Q: Which surface does this minibinder cover on its target, a DUF2283 domain-containing protein from Aquificae?

Target sequence: MRIRYVPETDTLLIDFKDEPVADSEFIEELGVVIDYNKRGEVVGLEILDWKEFQKEGKELNIALPSGIS

Starting binder: MSEEERRREREEEGLSFEERLKRIYEEMDKLKENFDEEAAEELIENIVRVFRLSERMARLLYLILRIARQEGDGKEDFVELLRFIVRKMAEAQ

Folding the sequences together gives this model.
Amino acid sequence: MRIRYVPETDTLLIDFKDEPVADSEFIEELGVVIDYNKRGEVVGLEILDWKEFQKEGKELNIALPSGIS
Amino acid sequence: MSEEERRREREEEGLSFEERLKRIYEEMDKLKENFDEEAAEELIENIVRVFRLSERMARLLYLILRIARQEGDGKEDFVELLRFIVRKMAEAQ
């Protein structure tokens, strides 16, 4: 498994298998592209707006009580 | 529900972010050694709760769980990707 970040498009790319992509599915509401081989197995994942994904976690963590209570 | 169970829940609420994160990593290690789909779902719910993730991000983690159902390295790939994502969210803190 290989993970790459493309700053120009703010996209995290995950390659599970070193195989050609035969088909892709865009899930717009999640901002995710799923890449399939010809057998229908998932070979890749593309997470769009990766900085927003990380920022969301950061904002939530700032709002969480640290372990004082 | 027992008083012990309620005490555990309050204890978990009192933990520091770092302690809750350490427990998440420990659950990941257990899952890597002995994969169980129910345990994977519970781990995702714990991550959602600790990071207070949106519905969109929670659905993304459940989508990634589909990788574990694939033959070959699917279970290992799921745990490793989940670990990467959690680490990146924690680093953004």

A: It covers a largely hydrophobic patch of strands, loops and a helix, mainly with its fourth and fifth helices. Binder L60, L63 and I67 meet target residues including I47, I34 and V42, while binder L81 and F84 lie against target I14, F16 and W50. All structures and outcomes here are computed, and no affinity is measured.

Q: What does R52N/L63I/R83K/M89I do to the binder?

A: It ranks about the same. Binder N52 keeps target L60 but loses L64, I63 keeps only I34, and both I89 and I85 lose target F53. Position 83 stays off the interface. Together these losses seem tolerable, and the starting design remains the running best.

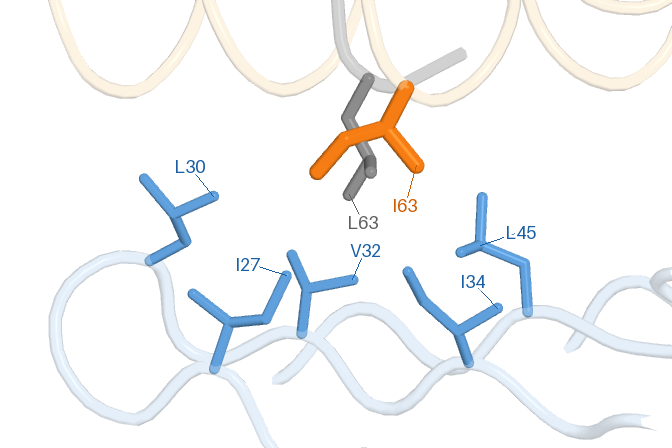
L63I near target I27, V32 and I34, with the old side chain gray, the new one orange and target residues blue. Only one of the repeated predictions is pictured each time, with dashes for its possible hydrogen bonds; some don't hold up in repeat predictions, and the text doesn't count them.

Q: What about L15->P?

A: No real change in affinity is expected. Proline restricts the backbone, but this binder loop position makes no lasting target contact with either residue. It is not kept.

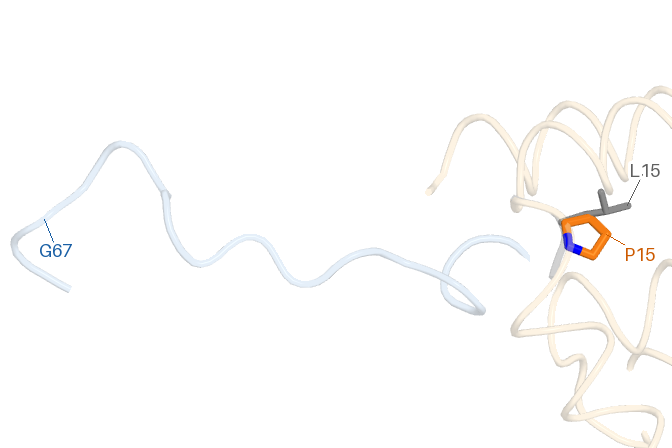
L15P with target G67.

Q: And R56->S/F84->R?

A: The pair is predicted to impair binding severely, and the binder can no longer be placed reliably. In helix 4, R56 touches target L30 and hydrogen-bonds to its backbone, probably beyond serine's reach. In helix 5, F84 sits against target I3, L12 and W50, an unlikely home for a charge. Either substitution could be responsible.

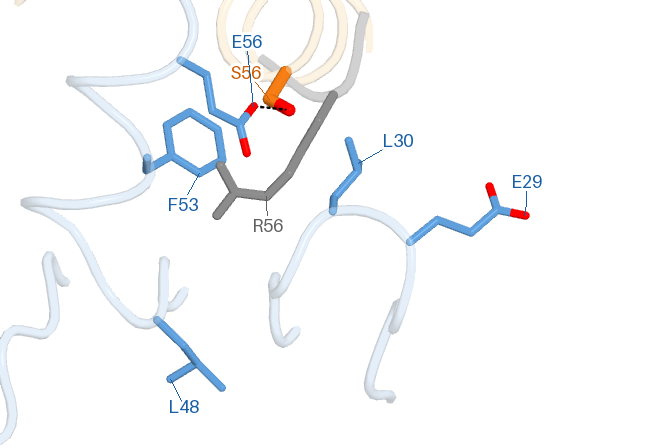
R56S near target E29, L30 and F53.

Q: How does E13->D/R56->F/E80->T/F84->D fare?

A: It ranks far worse, with no dependable model of the complex. Binder E13 is off the interface and E80 only grazes target M1, so the other substitutions are likelier causes. Phenylalanine cannot supply R56's hydrogen bond, and aspartate would bring a charge into F84's hydrophobic site.

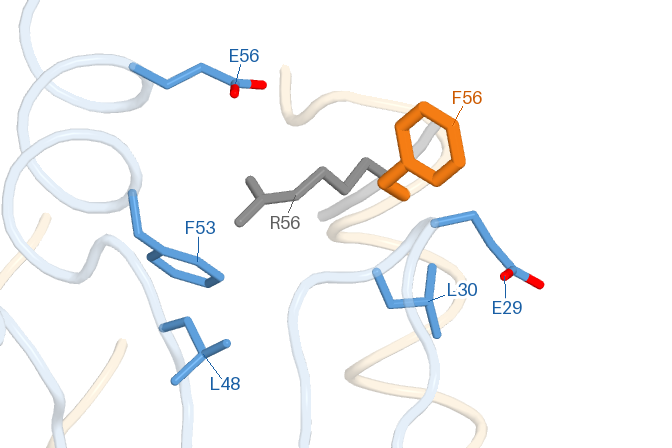
R56F laid onto the earlier pose, near target L30 and F53.

Q: What happens with L15->Q?

A: Predicted binding is essentially unchanged. Glutamine, like leucine and proline, finds no steady partner on the target from this loop, and the running best stands.

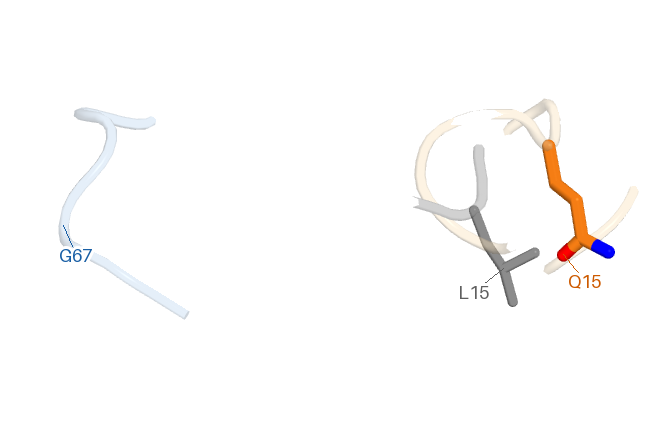
L15Q with target G67.

Q: What does F84->Y do on its own?

A: It ranks level with the running best and is not adopted. Tyrosine keeps target I3 and L12 but loses W50, which binder I85 now touches. The site apparently accepts an aromatic ring bearing a hydroxyl.

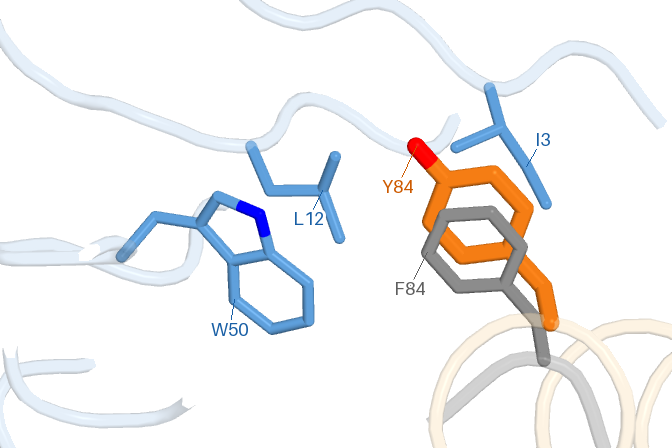
F84Y beside target I3, L12 and W50.

Q: And Q93->V?

A: Affinity is expected to stay much the same. The binder's terminal glutamine touches target K58 and hydrogen-bonds to N61, whereas valine merely brushes N61. Binder E80 gains contact with target M1. The terminal hydrogen bond looks dispensable, though Q93 stays.

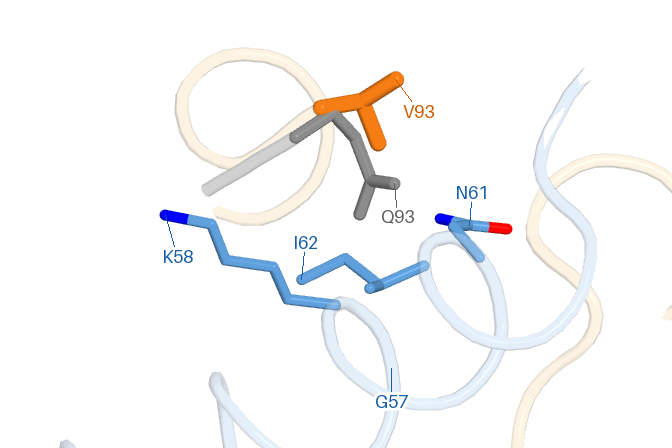
Q93V near target K58 and N61.

Q: How about R56->M/F84->I?

A: This is expected to reduce affinity sharply, and the binder's placement becomes uncertain. Both new residues are hydrophobic, but methionine lacks arginine's hydrogen-bond donors for the target L30 backbone, and isoleucine may underfill the space by target W50. Their effects cannot be separated.

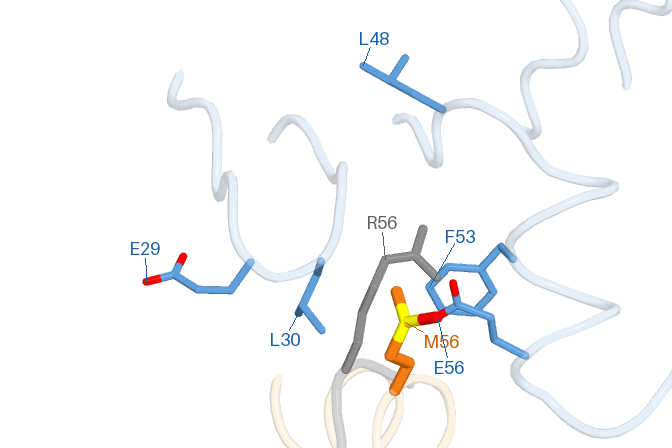
R56M near target L30, F53 and E56.

Q: What comes of L81->I/M89->R?

A: It is predicted to improve binding and becomes the running best. Binder I81 keeps leucine's partners, target M1, I14 and F16. R89 trades methionine's contact with target F53 for contact with Q54 and hydrogen bonds to the backbone of F53, Q54 and E56. The pose shifts, and binder I85 loses F53. Arginine suits exposed carbonyls near a helix end, which may explain the gain, but neither substitution is tested alone.

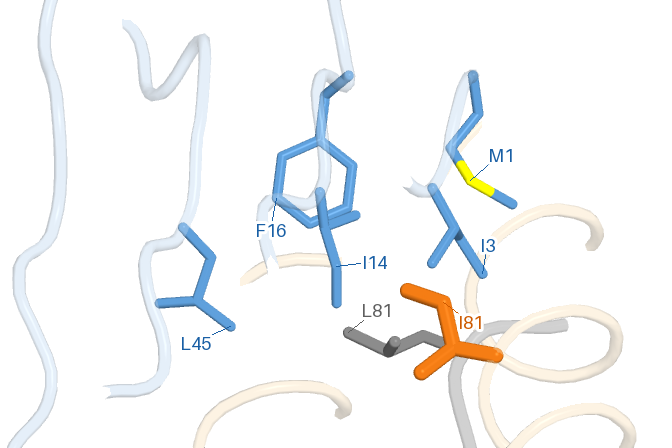
L81I among target M1, I14 and F16.

Q: On that design, what does F84->W do?

A: Tryptophan is expected to enhance affinity and is carried forward. It meets the same target residues, I3, L12 and W50, so its broader ring plausibly fills the site more completely. The pose shifts again: binder L63 picks up target I27, while binder S54 and R56 lose their hydrogen bond and salt bridge to target E56.

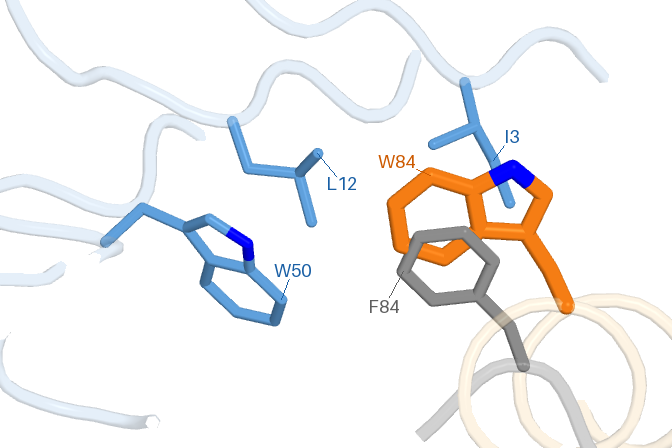
F84W against target I3, L12 and W50.

Q: What about E45->A?

A: It ranks far worse, and no trustworthy pose emerges. Binder E45, in helix 3, has no steady contact with the target, so the contacts do not explain this. A role in the binder's own fold is one possibility.

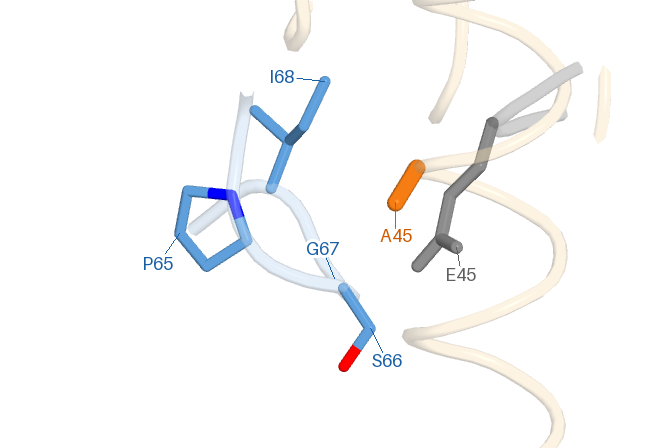
E45A laid onto the earlier pose, near target P65, S66, G67 and I68.

Q: And R49->K/E55->I/I67->Q/W84->F?

A: A large drop in affinity is predicted. Binder positions 49 and 55 have little or no target contact. Polar Q67 keeps target V42 but loses F16 and L45, and F84 retains tryptophan's partners with a smaller ring. Binder R56 and L60 lose target F53, which I85 and R89 pick up, and binder M57 loses W50. Poorer hydrophobic packing at 67 and 84 is a reasonable reading, though the blame cannot be divided.

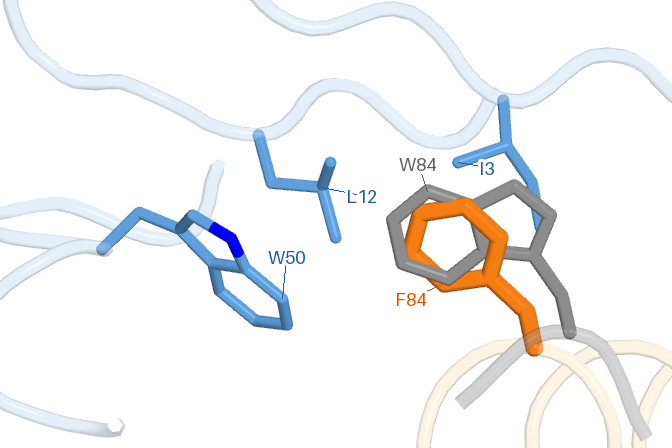
W84F beside target I3, L12 and W50.

Q: How does R59->D/R89->I rank?

A: Far worse than the running best. Binder D59 still touches target L30, but loses the salt bridge to E29 and puts a negative charge near it. I89 cannot hydrogen-bond to the target Q54 backbone and only skims that residue. Other contacts rearrange, including a regained salt bridge from binder R56 to target E56, apparently without compensating. Either lost arginine may matter.

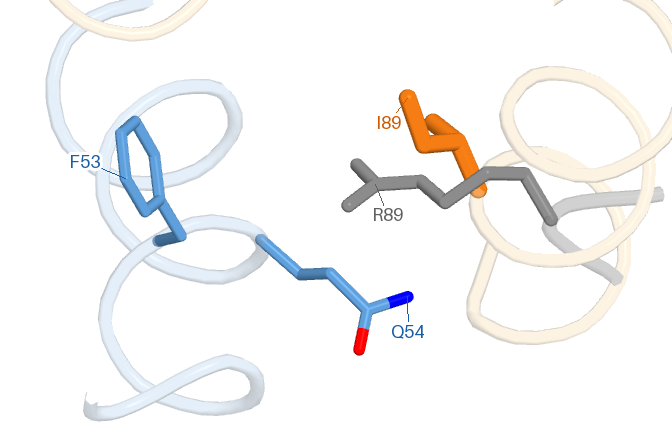
R89I near target F53 and Q54.

Q: What does E45->Q/R59->I do?

A: It is predicted to impair binding greatly, leaving the docking unresolved. Isoleucine cannot replace R59's salt bridge with target E29. However, binder E45 also loses its charge, as in the alanine step, so position 59 need not be the cause.

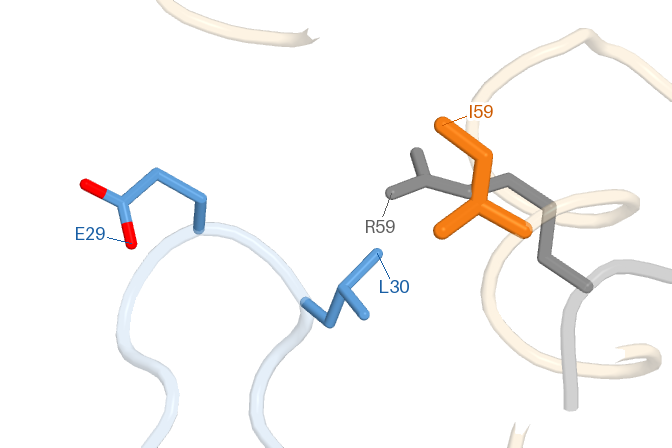
R59I near target E29 and L30.

Q: And L63->I/D77->I?

A: These rank much worse, with no reliable placement. Binder L63 lies against target I27 and I34, and D77 against M1 and F16. I63 is tolerated in the first step, which casts suspicion on I77, although the background differs. Hydrophobic neighbours evidently do not guarantee that a more hydrophobic residue fits.

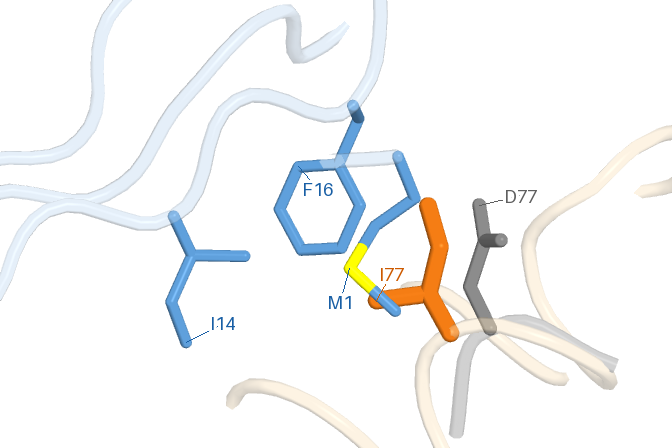
D77I laid onto the earlier pose, near target M1, I14 and F16.

Q: What about R52->E/R56->T/D77->S/I81->L?

A: Affinity is expected to fall steeply, and the modelled arrangement is unreliable. Binder R52 lightly touches target E56, which glutamate might repel. Threonine may be too short to keep R56's contacts with target L30 and F53. Serine shortens the side chain facing target M1 and F16, and L81 restores the starting residue. No single cause is isolated.

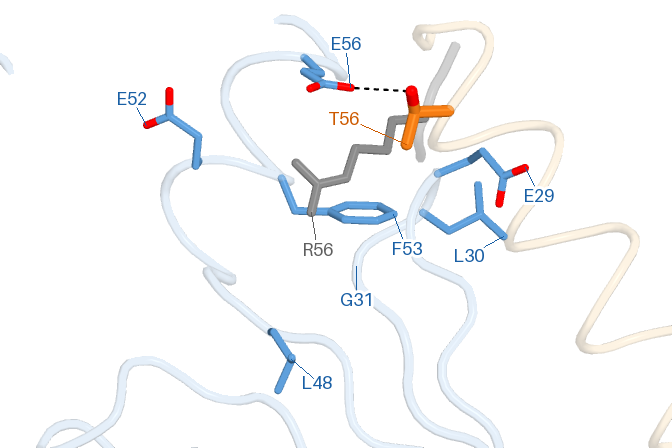
R56T near target L30, F53 and E56.

Q: What happens with W84->L?

A: This substitution alone ranks far worse, and the binder has no well-defined position. Leucine is hydrophobic but lacks tryptophan's broad, flat face for target I3, L12 and W50. Since phenylalanine and tyrosine also support a modelled complex, the site seems to need an aromatic ring.

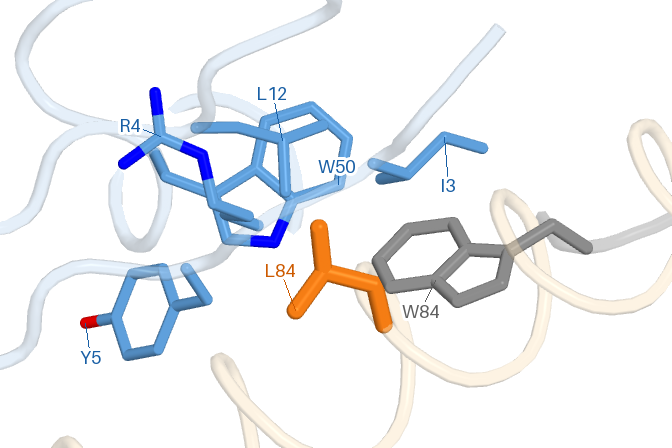
W84L laid onto the earlier pose, near target I3, L12 and W50.

Q: How does E9->V/R49->Y/R56->K/A58->R fare?

A: It is predicted to improve binding, and all four substitutions are kept. Binder K56 holds target L30 and F53 without arginine's backbone hydrogen bond, so a long, positive side chain may matter more than that bond. V9 and Y49 remain off the interface, and R58 loses alanine's faint contact with target I68. The contacts do not explain the gain.

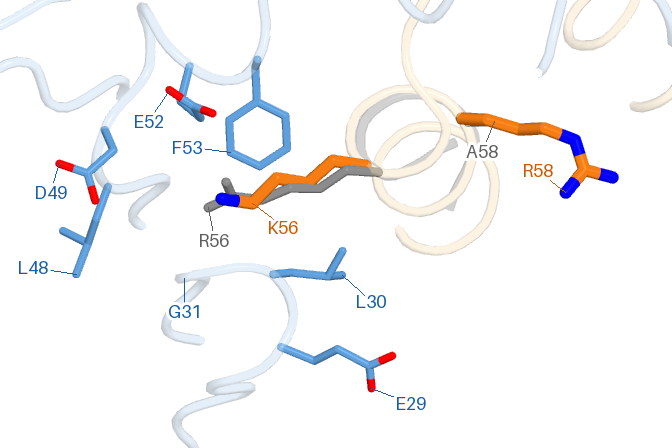
R56K and A58R, with target E29, L30, E52 and F53.

Q: Which design is best overall?

A: The one carrying E9->V/R49->Y/R56->K/A58->R/L81->I/F84->W/M89->R. It ranks far better than the start, and its interface is predicted with confidence.

Final binder: MSEEERRRVREEEGLSFEERLKRIYEEMDKLKENFDEEAAEELIENIVYVFRLSEKMRRLLYLILRIARQEGDGKEDFVEILRWIVRKRAEAQ

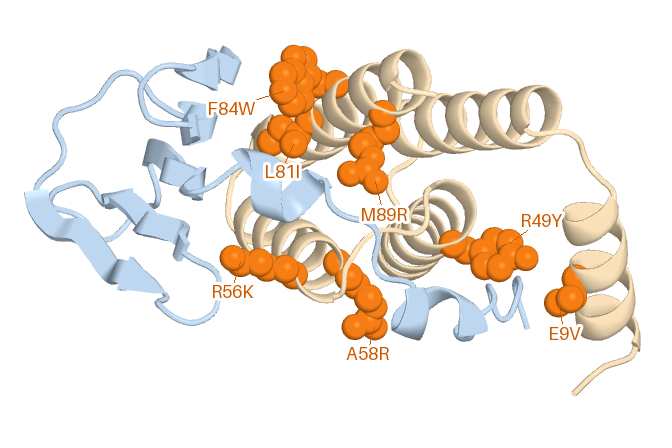
The final complex, with the target pale blue, the binder pale orange and side chains that differ from the start as orange spheres.

Q: What does this target want from a binder?

A: The predictions favor a hydrophobic centre with long, positive side chains at its rim. The clearest preference is an aromatic residue at binder position 84, ideally tryptophan, against target I3, L12 and W50. Binder M57, L60, L63, I67 and I81 supply the surrounding nonpolar surface, covering target residues such as F53, I47, I34, L45 and F16.

At the rim, they favor lysine or arginine at binder 56 over target L30 and F53, and arginine at 89 hydrogen-bonding to target Q54. Keeping binder R59 and D77 is prudent, although these rim preferences all rest on combined substitutions, and R59's salt bridge is absent from the final model. Binder positions 15 and 93 appear permissive.

The predictions argue against non-aromatic residues at 84 and, more tentatively, a polar residue at 67 or a negative one near target E29. They also disfavor replacing binder E45, even though it makes no steady contact with the target.